Mutating a minibinder against a TerB family protein

The target was a TerB family tellurite resistance protein from Cytophagales.

Target sequence: MKNNPNFNTGLLFITYLLMSSDQEISENELDYLDSVRLDAGINEEEFRAFYNSAFGKSERELYQIGMDAINQCSDTEKVQIFVKLYGMALADEVLRVKEVRFILYATRMADVSMERVIEMANEVGIAVS

Starting binder: MTLAEFRRSSKSSEEFARRTGVPLEVVMFLRGILGRRLPDVELSEAGLRELYLLLMTRPDNFEISVEQLREMLERFRNQ

Modelled complex:
Amino acid sequence: MKNNPNFNTGLLFITYLLMSSDQEISENELDYLDSVRLDAGINEEEFRAFYNSAFGKSERELYQIGMDAINQCSDTEKVQIFVKLYGMALADEVLRVKEVRFILYATRMADVSMERVIEMANEVGIAVS
Amino acid sequence: MTLAEFRRSSKSSEEFARRTGVPLEVVMFLRGILGRRLPDVELSEAGLRELYLLLMTRPDNFEISVEQLREMLERFRNQ
């Protein structure tokens, strides 16, 4: 069963944007992106097509593509995306200001309930790992 | 109240937002993040305000380790 294309686009482009804005994507960040797509059920062919599309785009272009897709998702799909973005912000031993600011801004722009994001994160156990 | 306890309570987030002036959505977001990494750390109003200020004013490339966060929050607990 395949996800809504808007869900895949929103998740992948916004996650990629956050990683590419670190000036350089680390191997650990690439491994995390791969885990995100695997968890979302996005196969290797879809992932490679996404990466080829996203590579070389400006931050503005990546943001626009990702957020346009997110804003066409259902409320539940939006919450699922932001739970995964939130998991990315907690993936290592540092808190990065740019990532946190971005997630806060994106949450507001997508009109996503942070209360629902926290509730879903607790229900699926992402918050505890 | 520990961050783990705070993370599990939406009512305490509303109270903290009201008392600190930090937007509720920011309190809830920080609660979710910090509650996972620092479950044994007590969150004060001063600590919350300082963390919010850090998030709103530092340069984009600023990073803070989980251990440095612990030290900061523990320092502000006594204020």

All structures and binding effects here were predicted by computation, and none was measured experimentally.

1. The first mutant had alanine in place of binder Met28, which rested against target Met114, Glu115 and Ile118, and tyrosine in place of Arg58, whose backbone hydrogen-bonded to target Arg101. It ranked far worse than the starting design, which remained the incumbent. No reliable complex emerged. Alanine may have sacrificed useful packing, but the mutations were not separated.

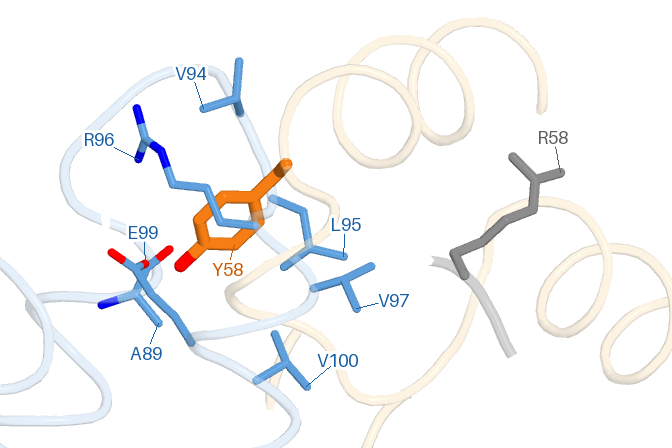
Tyrosine in place of Arg58, overlaid on the earlier pose, with the old side chain gray, the new one orange and target residues, including Leu95 and Val97, blue. Here and below, any dashes link polar atoms that lie close in one sampled model; only those that persist from model to model count as bonds in the text.

2. Histidine went in place of Leu55, which contacted target Val100 and Arg101, and tyrosine in place of Phe62, which packed and paired backbones with target Val97. Binding was predicted to weaken sharply. The binder could not be placed with confidence; perhaps polar groups suited these valines poorly.

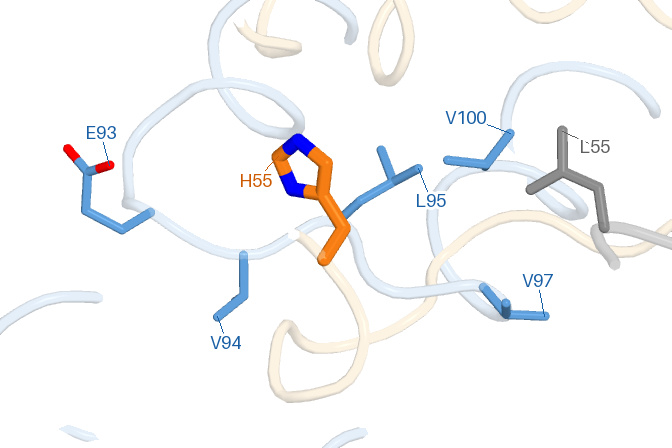
Histidine in place of Leu55, overlaid on the earlier pose near target Val97 and Val100.

3. Glutamine in place of Ile33, which lay against target Tyr86 and Leu90, accompanied tyrosine in place of Arg58, the backbone partner of target Arg101. This mutant was far inferior by the score, and its geometry was uncertain. An amide on a hydrophobic patch was one plausible cause, as was the tyrosine shared with the first mutant.

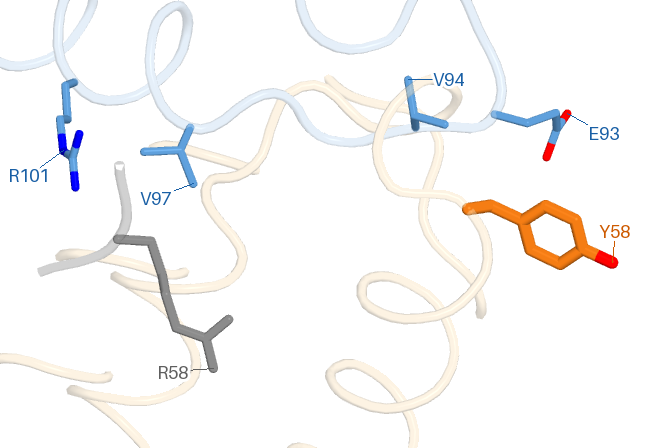
Tyrosine in place of Arg58, overlaid on the earlier pose near target Val97 and Arg101.

4. At the same two contact sites, methionine went in place of Ile33 and aspartate in place of Arg58. The pair was predicted to destabilize the complex. Met33 touched target Leu90 and Leu95, Asp58 kept the backbone bond, and binder Asp60 lost its packing against target Lys98. A more flexible side chain or a second acid near Asp60 could have been responsible.

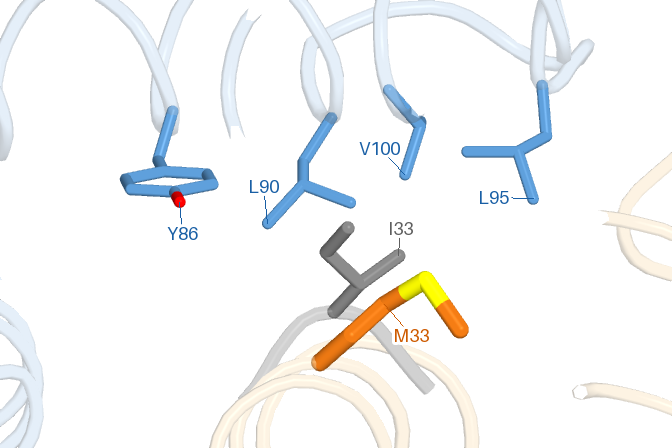
Methionine in place of Ile33, with target Tyr86, Leu90 and Leu95.

5. This mutant carried tryptophan in place of Arg36, which grazed target Ile126 and Val128, and glutamine in place of Glu63, which formed a salt bridge with target Arg96. Its rank was essentially unchanged. Trp36 covered target Tyr86, Leu90, Ala121 and Ile126 and hydrogen-bonded to Asn122, while Gln63 touched target Val94 and hydrogen-bonded to Arg96. The broader interface brought no evident benefit.

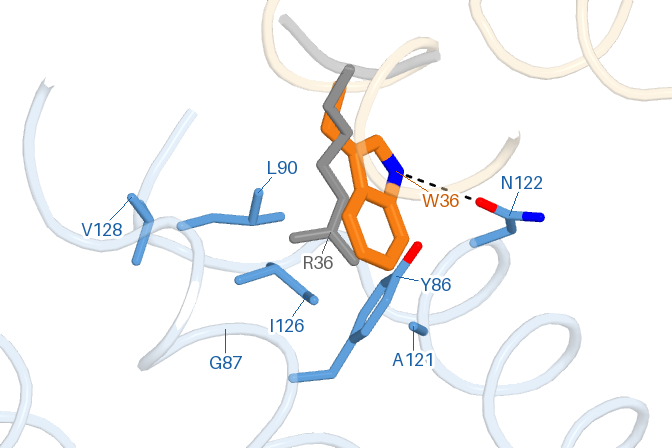
Tryptophan in place of Arg36, with target Tyr86, Leu90, Asn122 and Ile126.

6. Arginine went in place of Phe29, which nestled against target Tyr86, Val100 and Leu104, and glutamate in place of Leu54, which skimmed target Val97 and Arg101. The mutant ranked far worse. The binder shifted: Arg29 formed salt bridges with target Asp92 and Glu99, Glu54 found no lasting partner, Met28 and Leu55 lost packing, and binder Glu14 approached the like-charged target Glu115. The new bridges apparently could not replace the hydrophobic fit.

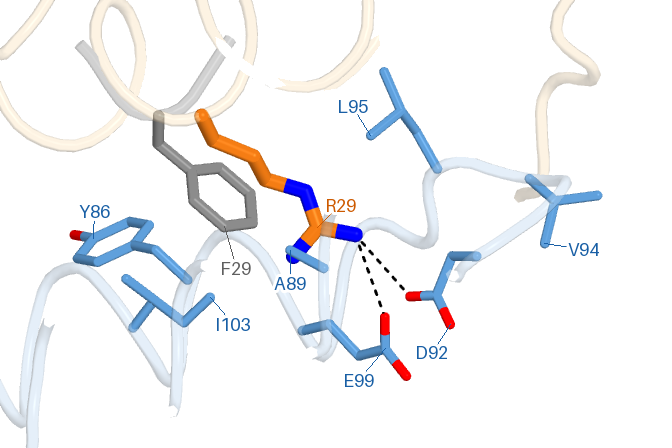
Arginine in place of Phe29 near target Asp92 and Glu99, with the old binder overlaid on the new pose.

7. Glutamate was put in place of Arg37, which bonded to the target's Leu90 backbone and Glu93 side chain, and serine in place of Arg58, beside target Arg101. Predicted binding held about level. Glu37 merely brushed target Val128, while Ser58 kept the backbone bond and touched target Val97. Neither arginine side chain seemed essential.

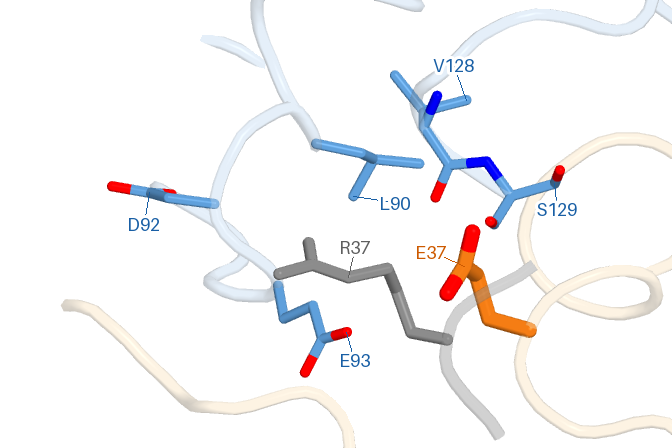
Glutamate in place of Arg37, with target Leu90, Glu93 and Val128.

8. Methionine in place of Phe29, the ring against target Tyr86, Val100 and Leu104, came with alanine in place of Leu69, which touched target Leu95. Together they were predicted to weaken binding. Met29 reached target Val100, Ile103 and Leu104 but not Tyr86, and Ala69 lost steady contact. Either loss of hydrophobic packing might have mattered.

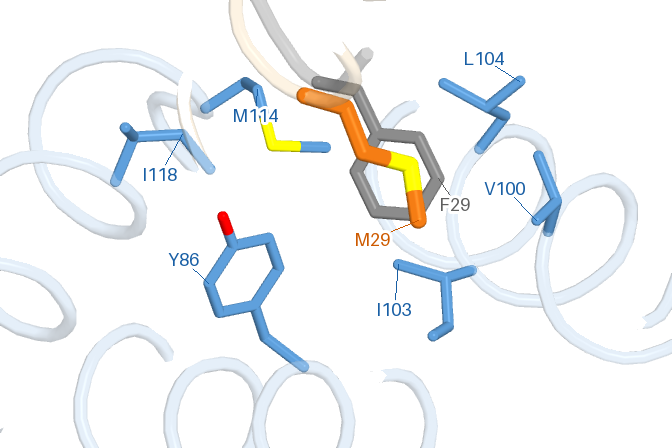
Methionine in place of Phe29, with target Tyr86, Val100, Ile103 and Leu104.

9. Serine went in place of Arg31, which had no regular target partner, and methionine in place of Leu55, which contacted target Val100 and Arg101. The mutant was comparable by the score. Met55 added target Leu95 and Val97, but binder Ile64 stopped packing against Leu95, suggesting that contact had mostly been redistributed.

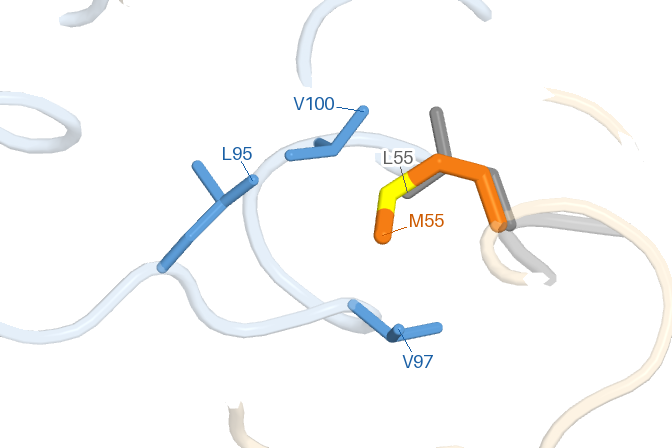
Methionine in place of Leu55, with target Leu95, Val97 and Val100.

10. Next came isoleucine in place of Arg36 and tyrosine in place of Met56; the former residue had lightly touched target Ile126 and Val128, the latter target Arg101. The ranking hardly moved. Ile36 settled against target Val128 and Tyr56 only grazed target Arg101 and Leu104, consistent with tolerant positions at the rim.

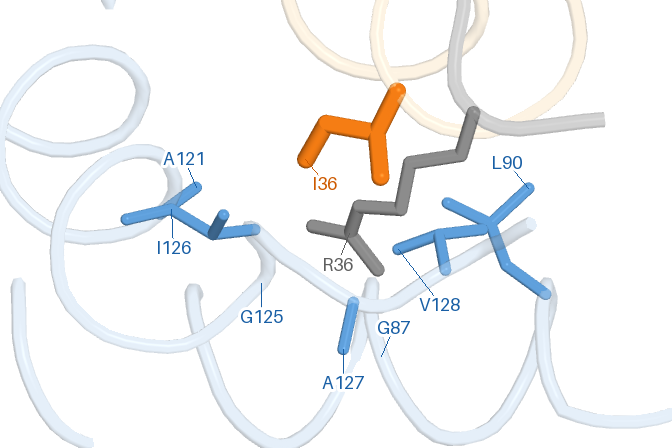
Isoleucine in place of Arg36, with target Leu90, Ile126 and Val128.

11. Alanine in place of Gly32, which lacked a steady contact, was paired with leucine in place of Ile33, the neighbor of target Tyr86 and Leu90. The complex was predicted to be about as stable. Ala32 reached target Ile118, and Leu33 met target Leu90 and Leu95. Met33 had touched the same pair, so this switch alone probably did not explain the fourth mutant.

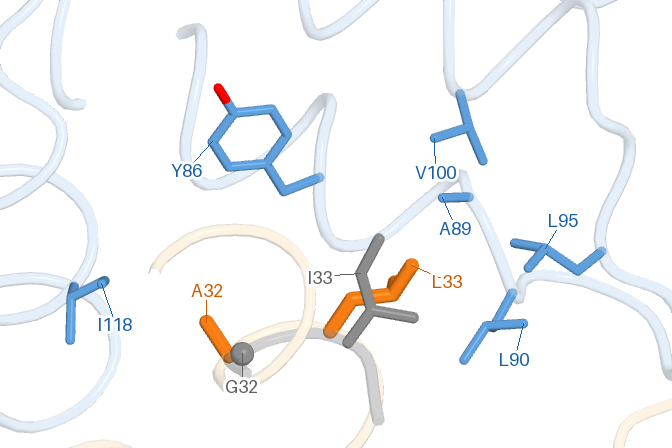
Leucine in place of Ile33 and alanine in place of Gly32, with target Leu90, Leu95 and Ile118.

12. Phenylalanine went in place of Val26, at the edge of target Leu104, and methionine in place of Glu63, the salt-bridge partner of target Arg96. The mutant ranked alongside the incumbent. Phe26 remained marginal, and Met63 lay against target Val94 and Arg96. Again the salt bridge looked dispensable.

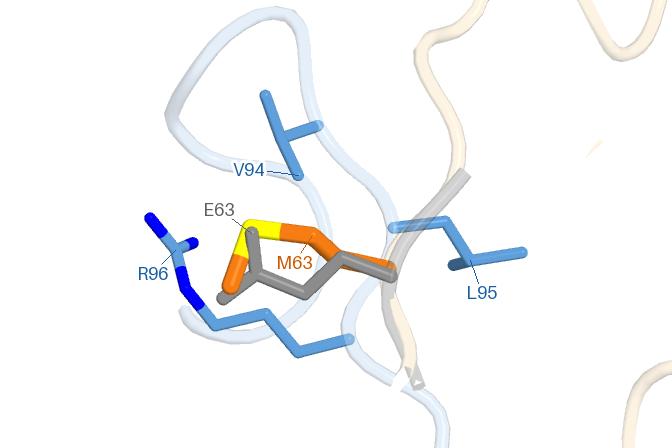
Methionine in place of Glu63, with target Val94 and Arg96.

13. This mutant had glutamate in place of Val26, which brushed target Leu104, and tryptophan in place of Arg37, which bonded to target Leu90 and Glu93. Little change in binding was predicted. Glu26 leaned on Leu104, while Trp37 kept the Leu90 backbone bond and spread over target Glu93, Val94 and Leu95. Packing may have offset the lost charge pair.

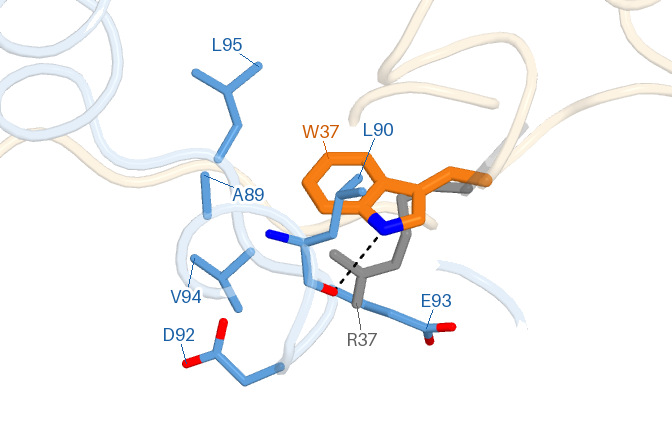
Tryptophan in place of Arg37, with target Leu90, Glu93 and Leu95.

14. Aspartate went in place of Glu25, which formed a salt bridge with target Arg108, and glutamate in place of Asp40, which had no steady contact. The pair was predicted to strengthen binding, and this mutant became the incumbent. Asp25 kept the bridge and touched target Met114; Glu40 stayed unengaged. The shorter acid may have fitted more snugly, though neither mutation was tested alone.

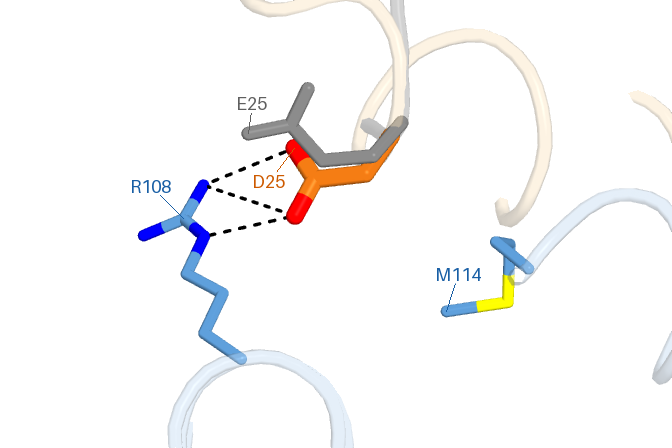
Aspartate in place of Glu25, with target Arg108 and Met114.

15. The new incumbent received asparagine in place of Asp25, the partner of target Arg108 and Met114, and tyrosine in place of Phe29, now surrounded by target Tyr86, Val100, Ile103, Leu104 and Met114. A large destabilization was predicted, with no trustworthy arrangement of the complex. Burying a hydroxyl, removing the charge opposite Arg108, or both could have been the cause.

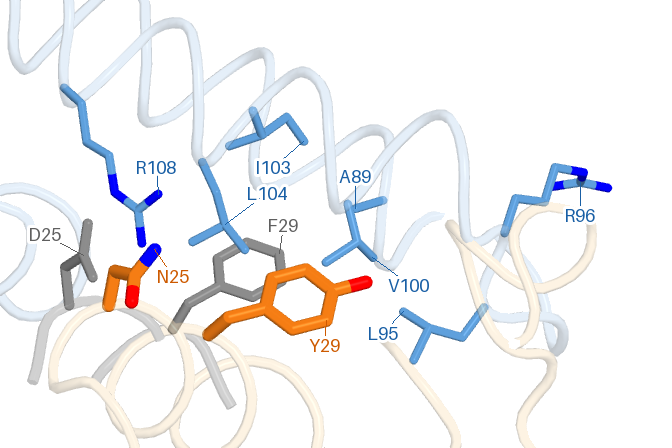
Tyrosine in place of Phe29 and asparagine in place of Asp25, overlaid on the earlier pose near target Val100, Leu104 and Arg108.

16. Phenylalanine went in place of Leu55, which contacted target Val100 and Arg101, and leucine in place of Pro59, which skimmed target Val97 and Arg101. The mutant roughly tied with the incumbent and was not kept. Phe55 held both contacts and added Val97, while Leu59 stayed peripheral. Packing lost by binder Ile33 and Ile64 may have canceled the gains.

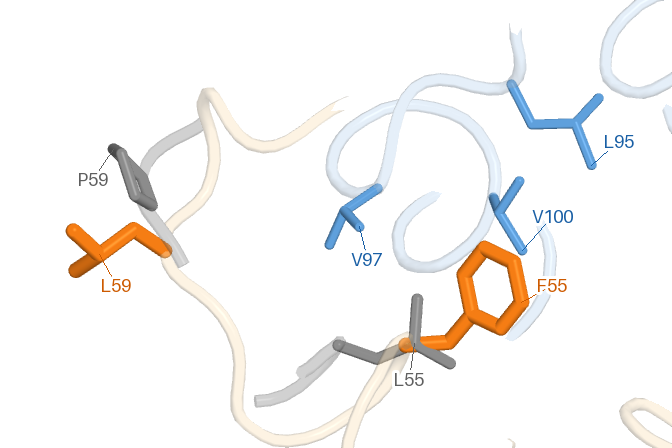
Phenylalanine in place of Leu55 and leucine in place of Pro59, with target Leu95, Val97 and Val100.

17. Lysine in place of Phe6, which had no lasting target contact, accompanied tyrosine in place of Met28, which in the incumbent packed only against target Glu115. The mutant was superior by the score, and both mutations were kept. Tyr28 lay against target Met114 and Glu115 and hydrogen-bonded to the latter, while binder Asp60 gained a backbone bond to target Lys98. A ring with a polar tip plausibly suited this mixed surface, although Lys6 could also have contributed.

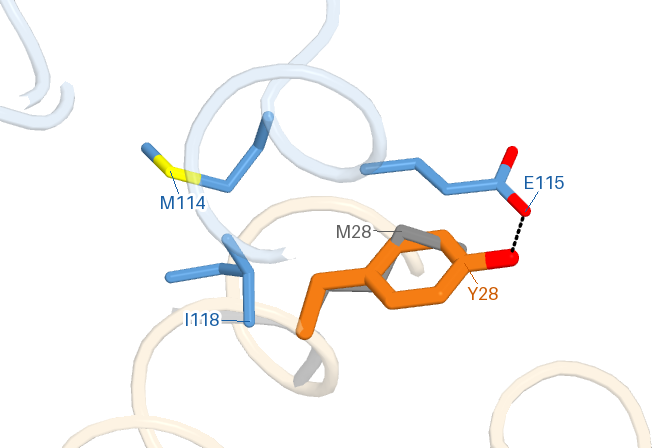
Tyrosine in place of Met28, with target Met114, Glu115 and Ile118.

The best design carried Lys6, Asp25, Tyr28 and Glu40 and ranked far better than the start, with a confidently predicted interface.

Final binder: MTLAEKRRSSKSSEEFARRTGVPLDVVYFLRGILGRRLPEVELSEAGLRELYLLLMTRPDNFEISVEQLREMLERFRNQ

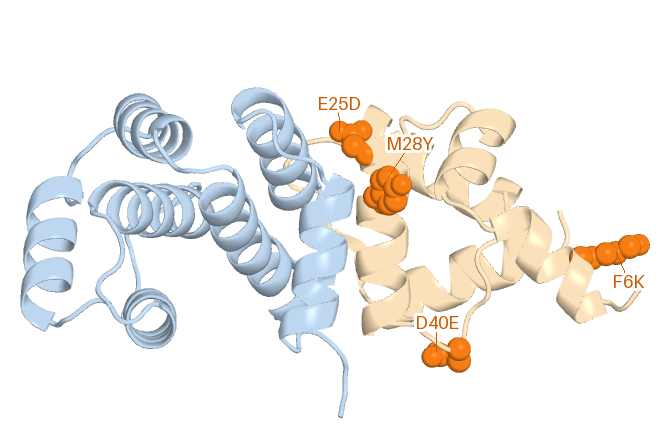
The final complex, with the target pale blue, the binder pale orange and the side chains that differ from the start as orange spheres.

The predictions favored a binder helix offering phenylalanine at 29 to the target's hydrophobic patch around Tyr86, Val100 and Leu104, and isoleucine or leucine at 33 to target Leu90. They also favored aspartate at 25 opposite target Arg108 and tyrosine at 28 beside target Met114 and Glu115, although each arrived with a second mutation. Binder position 55 accepted several large nonpolar side chains, and positions 60, 62, 64 and 66 paired backbones with the target between Glu93 and Lys98. Binder positions 26, 36, 37 and 63 tolerated varied chemistry without gain. The changes to avoid, all judged from paired mutations, were polar or charged groups at 29, 33 and 55, methionine at 29 or 33, alanine at 28 or 69, loss of the charge at 25, tyrosine or aspartate at 58, and tyrosine at 62.